# Designing a minibinder for a Parabacteroides MBL fold metallo-hydrolase

The target is an MBL fold metallo-hydrolase from Parabacteroides, possibly just one domain of it.

Target sequence: MPLIWNGYLFEVVSTSGHTASSISIIVGKNIFTGDAWIKDTPTFTKFPTGSAEQQASTEVYLHSLHGFTVYGGHGDFFEIK

Starting binder: MSIPDLDLNKLDKEEIKLLIEIIEEAIEKLKKAEENKDDEDKEKQEDIIRLLKSLYRALKKQYKNGNLEKVILFLIPAIFILKAAFEAMQ

All structures and binding outcomes here are computed, not measured.

## 1. L51Y and S54M

True or false: the L51Y, S54M variant is predicted to bind less tightly than the starting design? True, by far, and no reliable complex emerges. In the binder's second helix, Leu51 rests against the target's Ile23, Ile25 and Phe32, while Ser54 hydrogen-bonds to the target backbone at Gly34, Tyr71, Gly72 and Gly73. Larger side chains probably crowd this close fit. The start remains the working design.

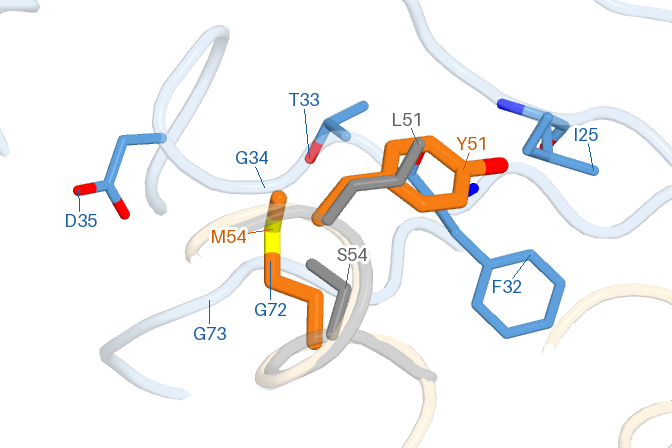
L51Y and S54M overlaid on the starting pose near target Ile25, Phe32 and Gly73, with old side chains gray, new ones orange and target residues blue. Throughout, dashed lines are the polar contacts of just the one model drawn; the text follows the consensus of the predictions, so the two can differ.

## 2. N9G and A58R

Is a colleague right to expect weaker binding from N9G with A58R? Yes, the prediction is much weaker. Binder loop position 9 only grazes the target either way. Ala58, in the second helix, nestles against target Phe32 and Tyr71. Arginine reaches the target backbone but loses Phe32 and the pose shifts, suggesting too little room.

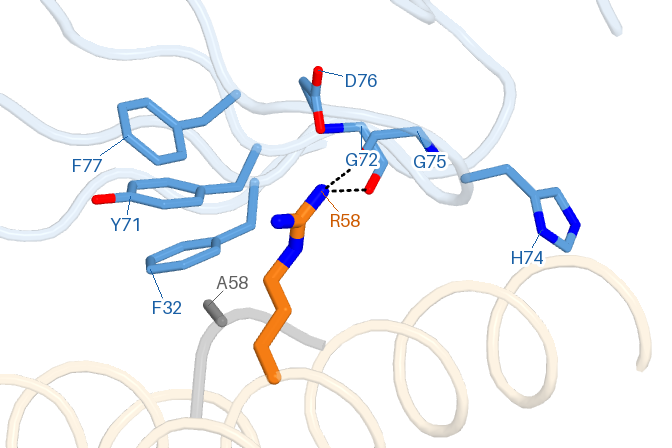
A58R beside target Phe32, Tyr71, Gly72 and Gly75.

## 3. S54G and K61I

Do S54G and K61I hurt predicted binding? No, it is essentially unchanged, and neither is kept. Glycine gives up the serine's hydrogen bonds, while isoleucine, like Lys61, leans on target Phe77. Small size may matter more than hydrogen bonding at 54, unless the isoleucine compensates.

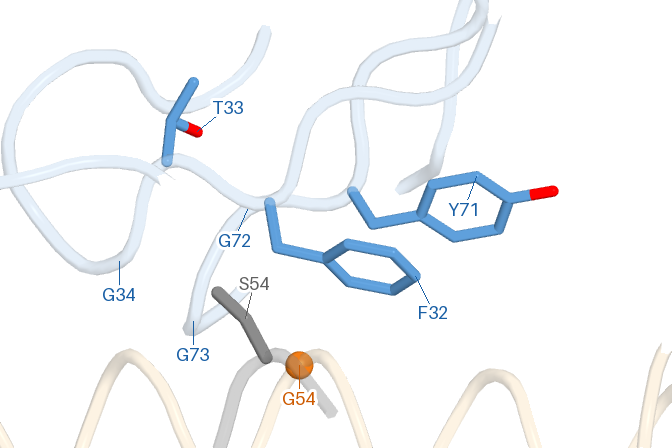
S54G beside target Phe32, Gly34 and Tyr71 to Gly73.

## 4. E43N and A58V

Relative to the working design, would E43N with A58V be expected to raise or lower binding? Lower it, sharply. The binder's Glu43 lies against target Thr19 and hydrogen-bonds to Thr49; the shorter asparagine does neither. Val58 adds contact with target Phe77, but its branching may hold the helix away, since Ser54 loses its bond to target Gly34.

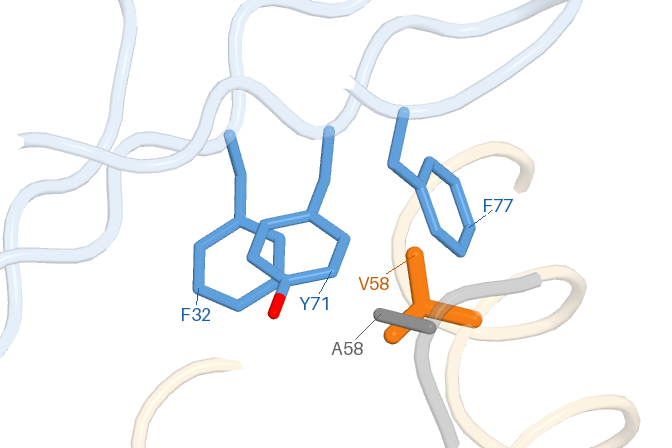
A58V beside target Phe32, Tyr71 and Phe77.

## 5. S54Y and F80Q

Do S54Y and F80Q leave the binder better or worse in the model? Far worse, with no credible pose. Phe80, in the binder's third helix, has no stable target contact to lose, so suspicion falls on the tyrosine ring occupying serine's narrow space.

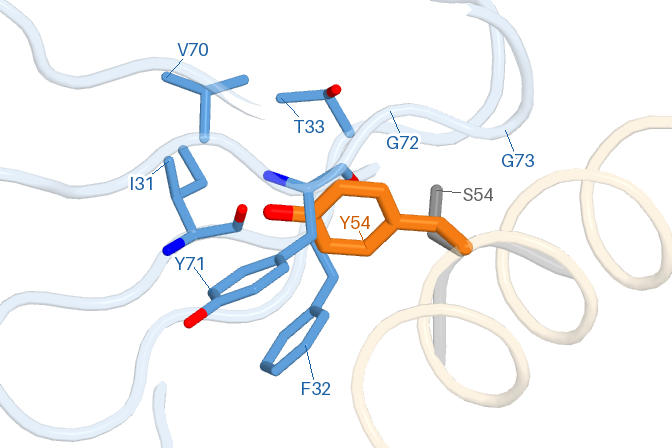
S54Y overlaid on the working design's pose near target Phe32 and Tyr71 to Gly73.

## 6. E43D, D47E, R50K and A58H

Do E43D, D47E, R50K and A58H reduce predicted affinity? Yes, greatly, and the binder cannot be placed reliably. Its Asp47 normally hydrogen-bonds to target Thr19 and Ser21, and its Arg50 forms a salt bridge with target Asp35. Three substitutions preserve charge but alter reach, while histidine adds bulk at 58. Any could be responsible.

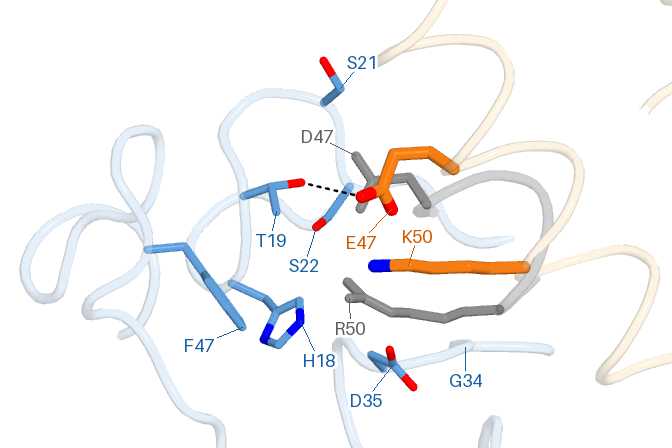
D47E and R50K near target His18, Thr19, Ser21 and Asp35.

## 7. K44L, K53P, L55M and A58Y

True or false: K44L, K53P, L55M and A58Y together weaken modelled binding? True, severely, leaving no trustworthy complex. Proline removes Lys53's hydrogen bond to target His74 and may kink the helix. Tyrosine may also overfill the spot where the binder's Ala58 and Leu55 meet target Phe32.

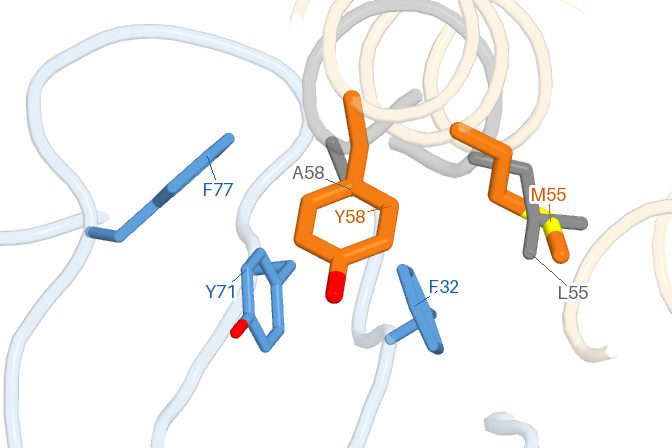
A58Y and L55M near target Phe32, Tyr71 and Phe77.

## 8. D47Y, R50W, K53H and P77H

Suppose a colleague expects D47Y, R50W, K53H and P77H to impair binding: does the model agree? It does, by a wide margin. Tyr47 trades hydrogen bonds for packing on target Ser21 to Ile23, and Trp50 covers target Asp35 without a salt bridge. Both histidines find contacts, but the third helix loses others with target Trp5, Tyr8 and Phe10. Added bulk apparently cannot repay these losses.

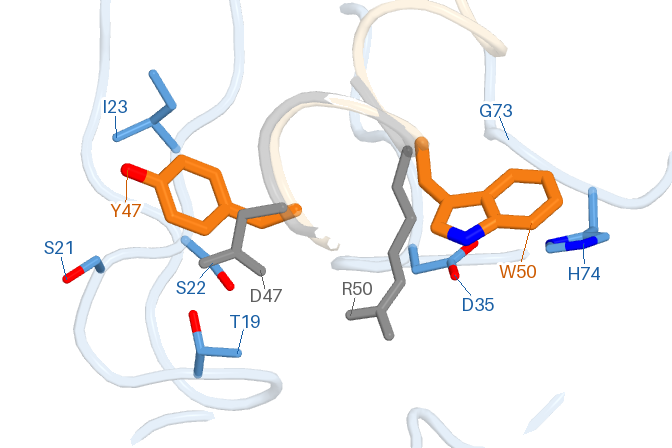
R50W and D47Y beside target Ser21, Ile23, Asp35 and His74.

## 9. N9P, R50Q, L51I and F80Y

Do N9P, R50Q, L51I and F80Y hurt computed binding? No, they help, and this variant becomes the working design. Tyr80 settles against target Leu3, Trp5 and Phe10, a hydrophobic patch that Phe80 never held steadily. Gln50 still touches target Gly34 and Asp35 without the salt bridge, Ile51 meets target Ile23 and Thr33, and Pro9 stays peripheral. The new aromatic packing is a plausible cause, though no substitution is isolated.

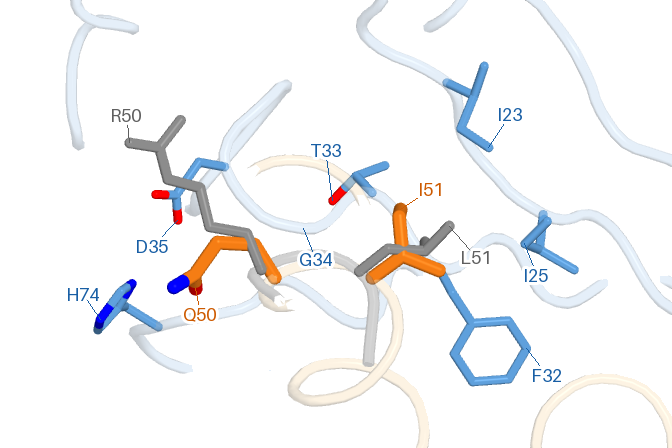
R50Q and L51I beside target Ile23, Thr33, Gly34 and Asp35.

## 10. L55V, R57K, L73F and P77K

Would L55V, R57K, L73F and P77K be expected to raise or lower binding against the new working design? Lower it drastically, with no dependable pose. The binder's Arg57 hydrogen-bonds to the target backbone at Gly72, Gly73 and Gly75, a spread lysine can hardly match. P77K also puts charge against target Phe10 and Ile25, and the other substitutions reshape side chains touching target Phe32 and Val27.

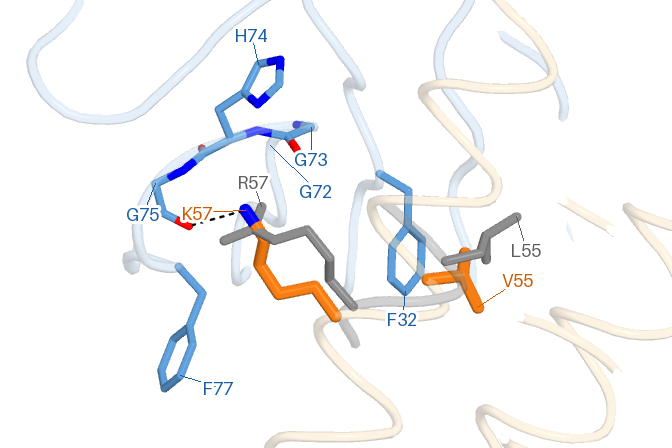
R57K and L55V near target Phe32 and Gly72 to Gly75.

## 11. L6S and D47Y

Is predicted binding better or worse with L6S and D47Y? Worse. The binder's Leu6 hardly reaches the target, and serine makes no lasting contact. Tyr47 again replaces hydrogen bonds to target Thr19 and Ser21 with packing, while binder Ile79 and Tyr80 lose target Trp5. This hydroxyl-rich loop seems to prefer aspartate.

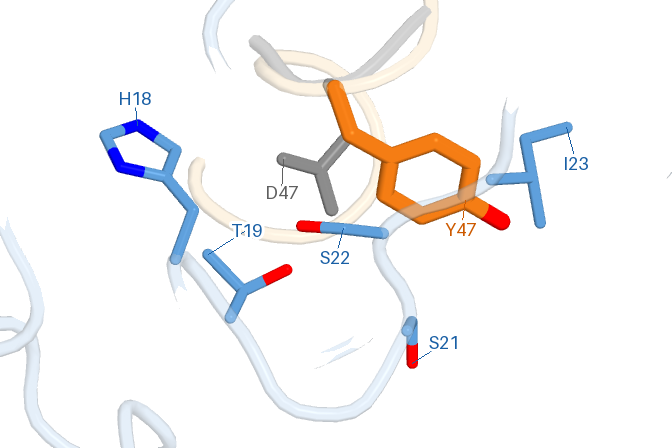
D47Y beside target Thr19, Ser21, Ser22 and Ile23.

## 12. Q50K, S54H, K61E and I76V

Do Q50K, S54H, K61E and I76V reduce the computed affinity? Yes, steeply, and no convincing complex forms. Histidine is another large residue at 54, the likeliest culprit. Valine also shortens a side chain lying on target Trp5, Tyr8 and Phe10, and the charge changes at 50 and 61 may contribute.

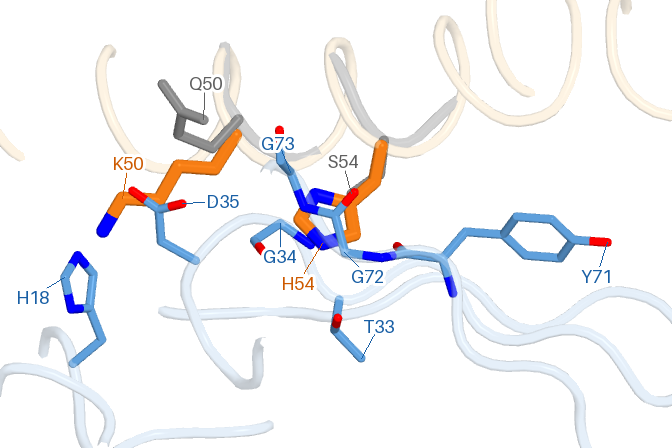
S54H and Q50K overlaid on the working design's pose near target Gly34, Asp35 and Gly73.

## 13. Q50G, S54Y, R57L and Y80A

True or false: the Q50G, S54Y, R57L, Y80A variant should bind less tightly than the working design? True, far less in the model, with no settled pose. Besides adding bulk at 54, it removes the binder side chains at 57 and 80 that hold the target's glycine-rich loop and Trp5 patch. The effect of Gly50 cannot be separated out.

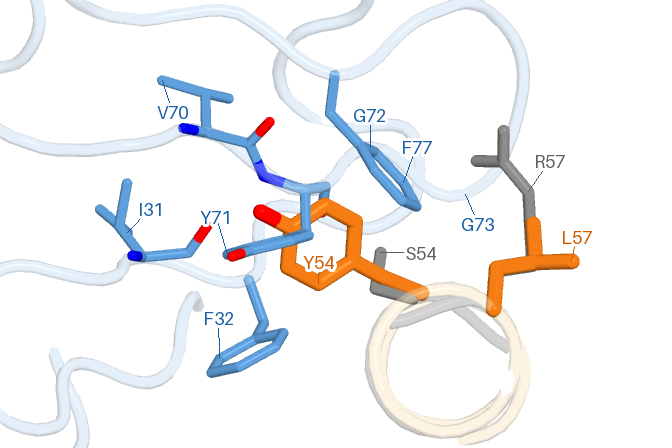
S54Y and R57L overlaid on the working design's pose near target Phe32, Gly72, Gly73 and Phe77.

## 14. L6Y, I51M, L55M and F74Y

Would a colleague be right to predict poorer binding for L6Y, I51M, L55M and F74Y? Yes, far poorer. Both methionines touch more of the target's strands, and Tyr6 stays marginal. Tyr74 gains a hydrogen bond to target Asn30 but loses Phe74's packing on target Val27 and Tyr71. That loss may matter, though the contacts do not fully explain the drop.

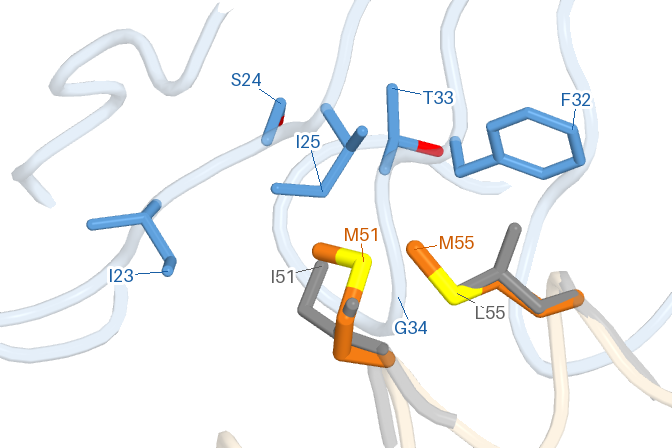
I51M and L55M beside target Ile23, Ile25, Phe32 and Thr33.

## 15. D47E and A58V

Do D47E and A58V hurt modelled binding? Yes, badly. Glu47 still hydrogen-bonds to target Thr19, and swaps Ser21 for Ser22. Val58 again adds target Phe77, but the binder's Phe74 loses target Tyr71. Even valine may be too big here, although the longer acid could share the blame.

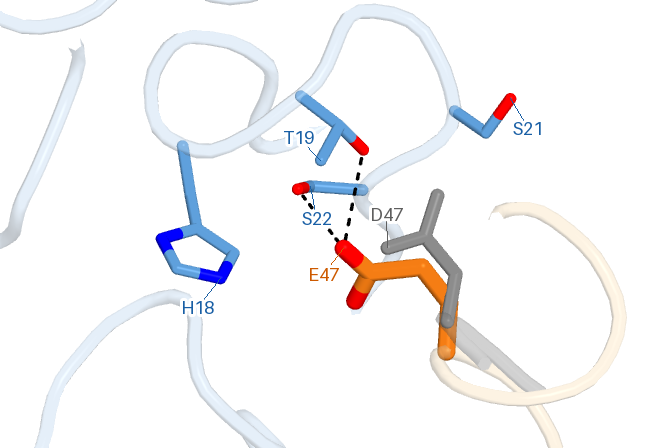
D47E beside target Thr19, Ser21 and Ser22.

## 16. I51W and S54D

Would I51W with S54D be expected to raise or lower binding? Lower it greatly, leaving the pose unresolved. Tryptophan probably overfills the space by target Ile23 and Thr33, and aspartate would bury a negative charge among backbone carbonyls.

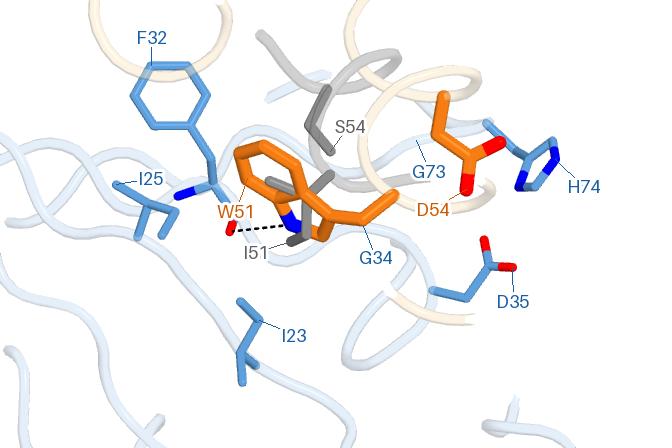
I51W and S54D near target Ile23, Phe32, Gly34 and Gly73.

## 17. Q50G and I72K

Do Q50G and I72K leave predicted binding better or worse? Better, and both are kept. Gly50 only brushes target Gly34 and Asp35, but the binder's Glu46 now packs on target Phe47, and its Asp47 exchanges target Ser21 for Ser22. Removing the side chain may let the helix reseat. Position 72 makes no stable target contact either way, though lysine may suit an exposed site.

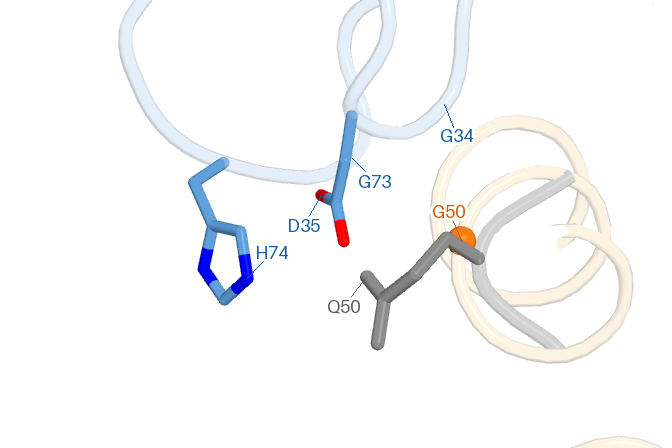
Q50G beside target Gly34, Asp35, Gly73 and His74.

## What this target wants

The best design carries N9P, R50G, L51I, I72K and F80Y. It has a confidently modelled interface and is predicted to bind far better than the start.

Final binder: MSIPDLDLPKLDKEEIKLLIEIIEEAIEKLKKAEENKDDEDKEKQEDIIGILKSLYRALKKQYKNGNLEKVKLFLIPAIYILKAAFEAMQ

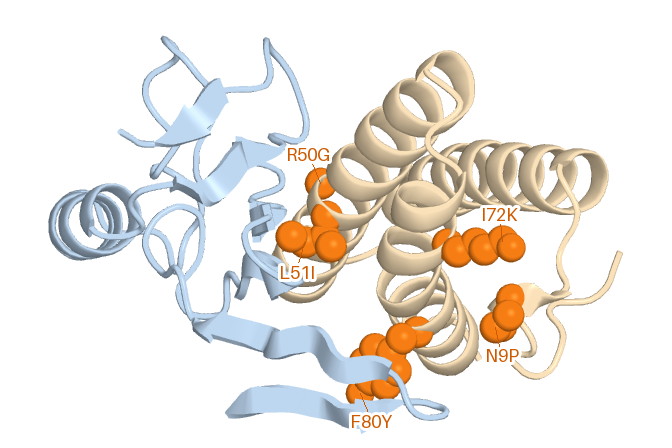
The final complex, with the target pale blue, the binder pale orange and side chains that differ from the start as orange spheres.

Along the binder's second helix, the predictions favor small residues at the closest approach: serine or perhaps glycine at 54, and alanine at 58, both facing target Phe32 and Tyr71. Position 50 needs no salt bridge and accepts glycine. The best designs keep Glu43 and Asp47 for the target's threonines and serines, Arg57 for its glycine-rich loop, and leucine or isoleucine at 51 and leucine at 55 for its strands.

On the third helix, they favor nonpolar and aromatic packing: Leu73, Phe74, Ile76 and Pro77 across the target's strands, with Tyr80 on its Leu3, Trp5 and Phe10.

They argue against bulk or charge at 54, anything larger than alanine at 58, large rings at 47 or 51, and changes to the reach of the polar anchors. Because substitutions always come in groups here, each preference is an inference.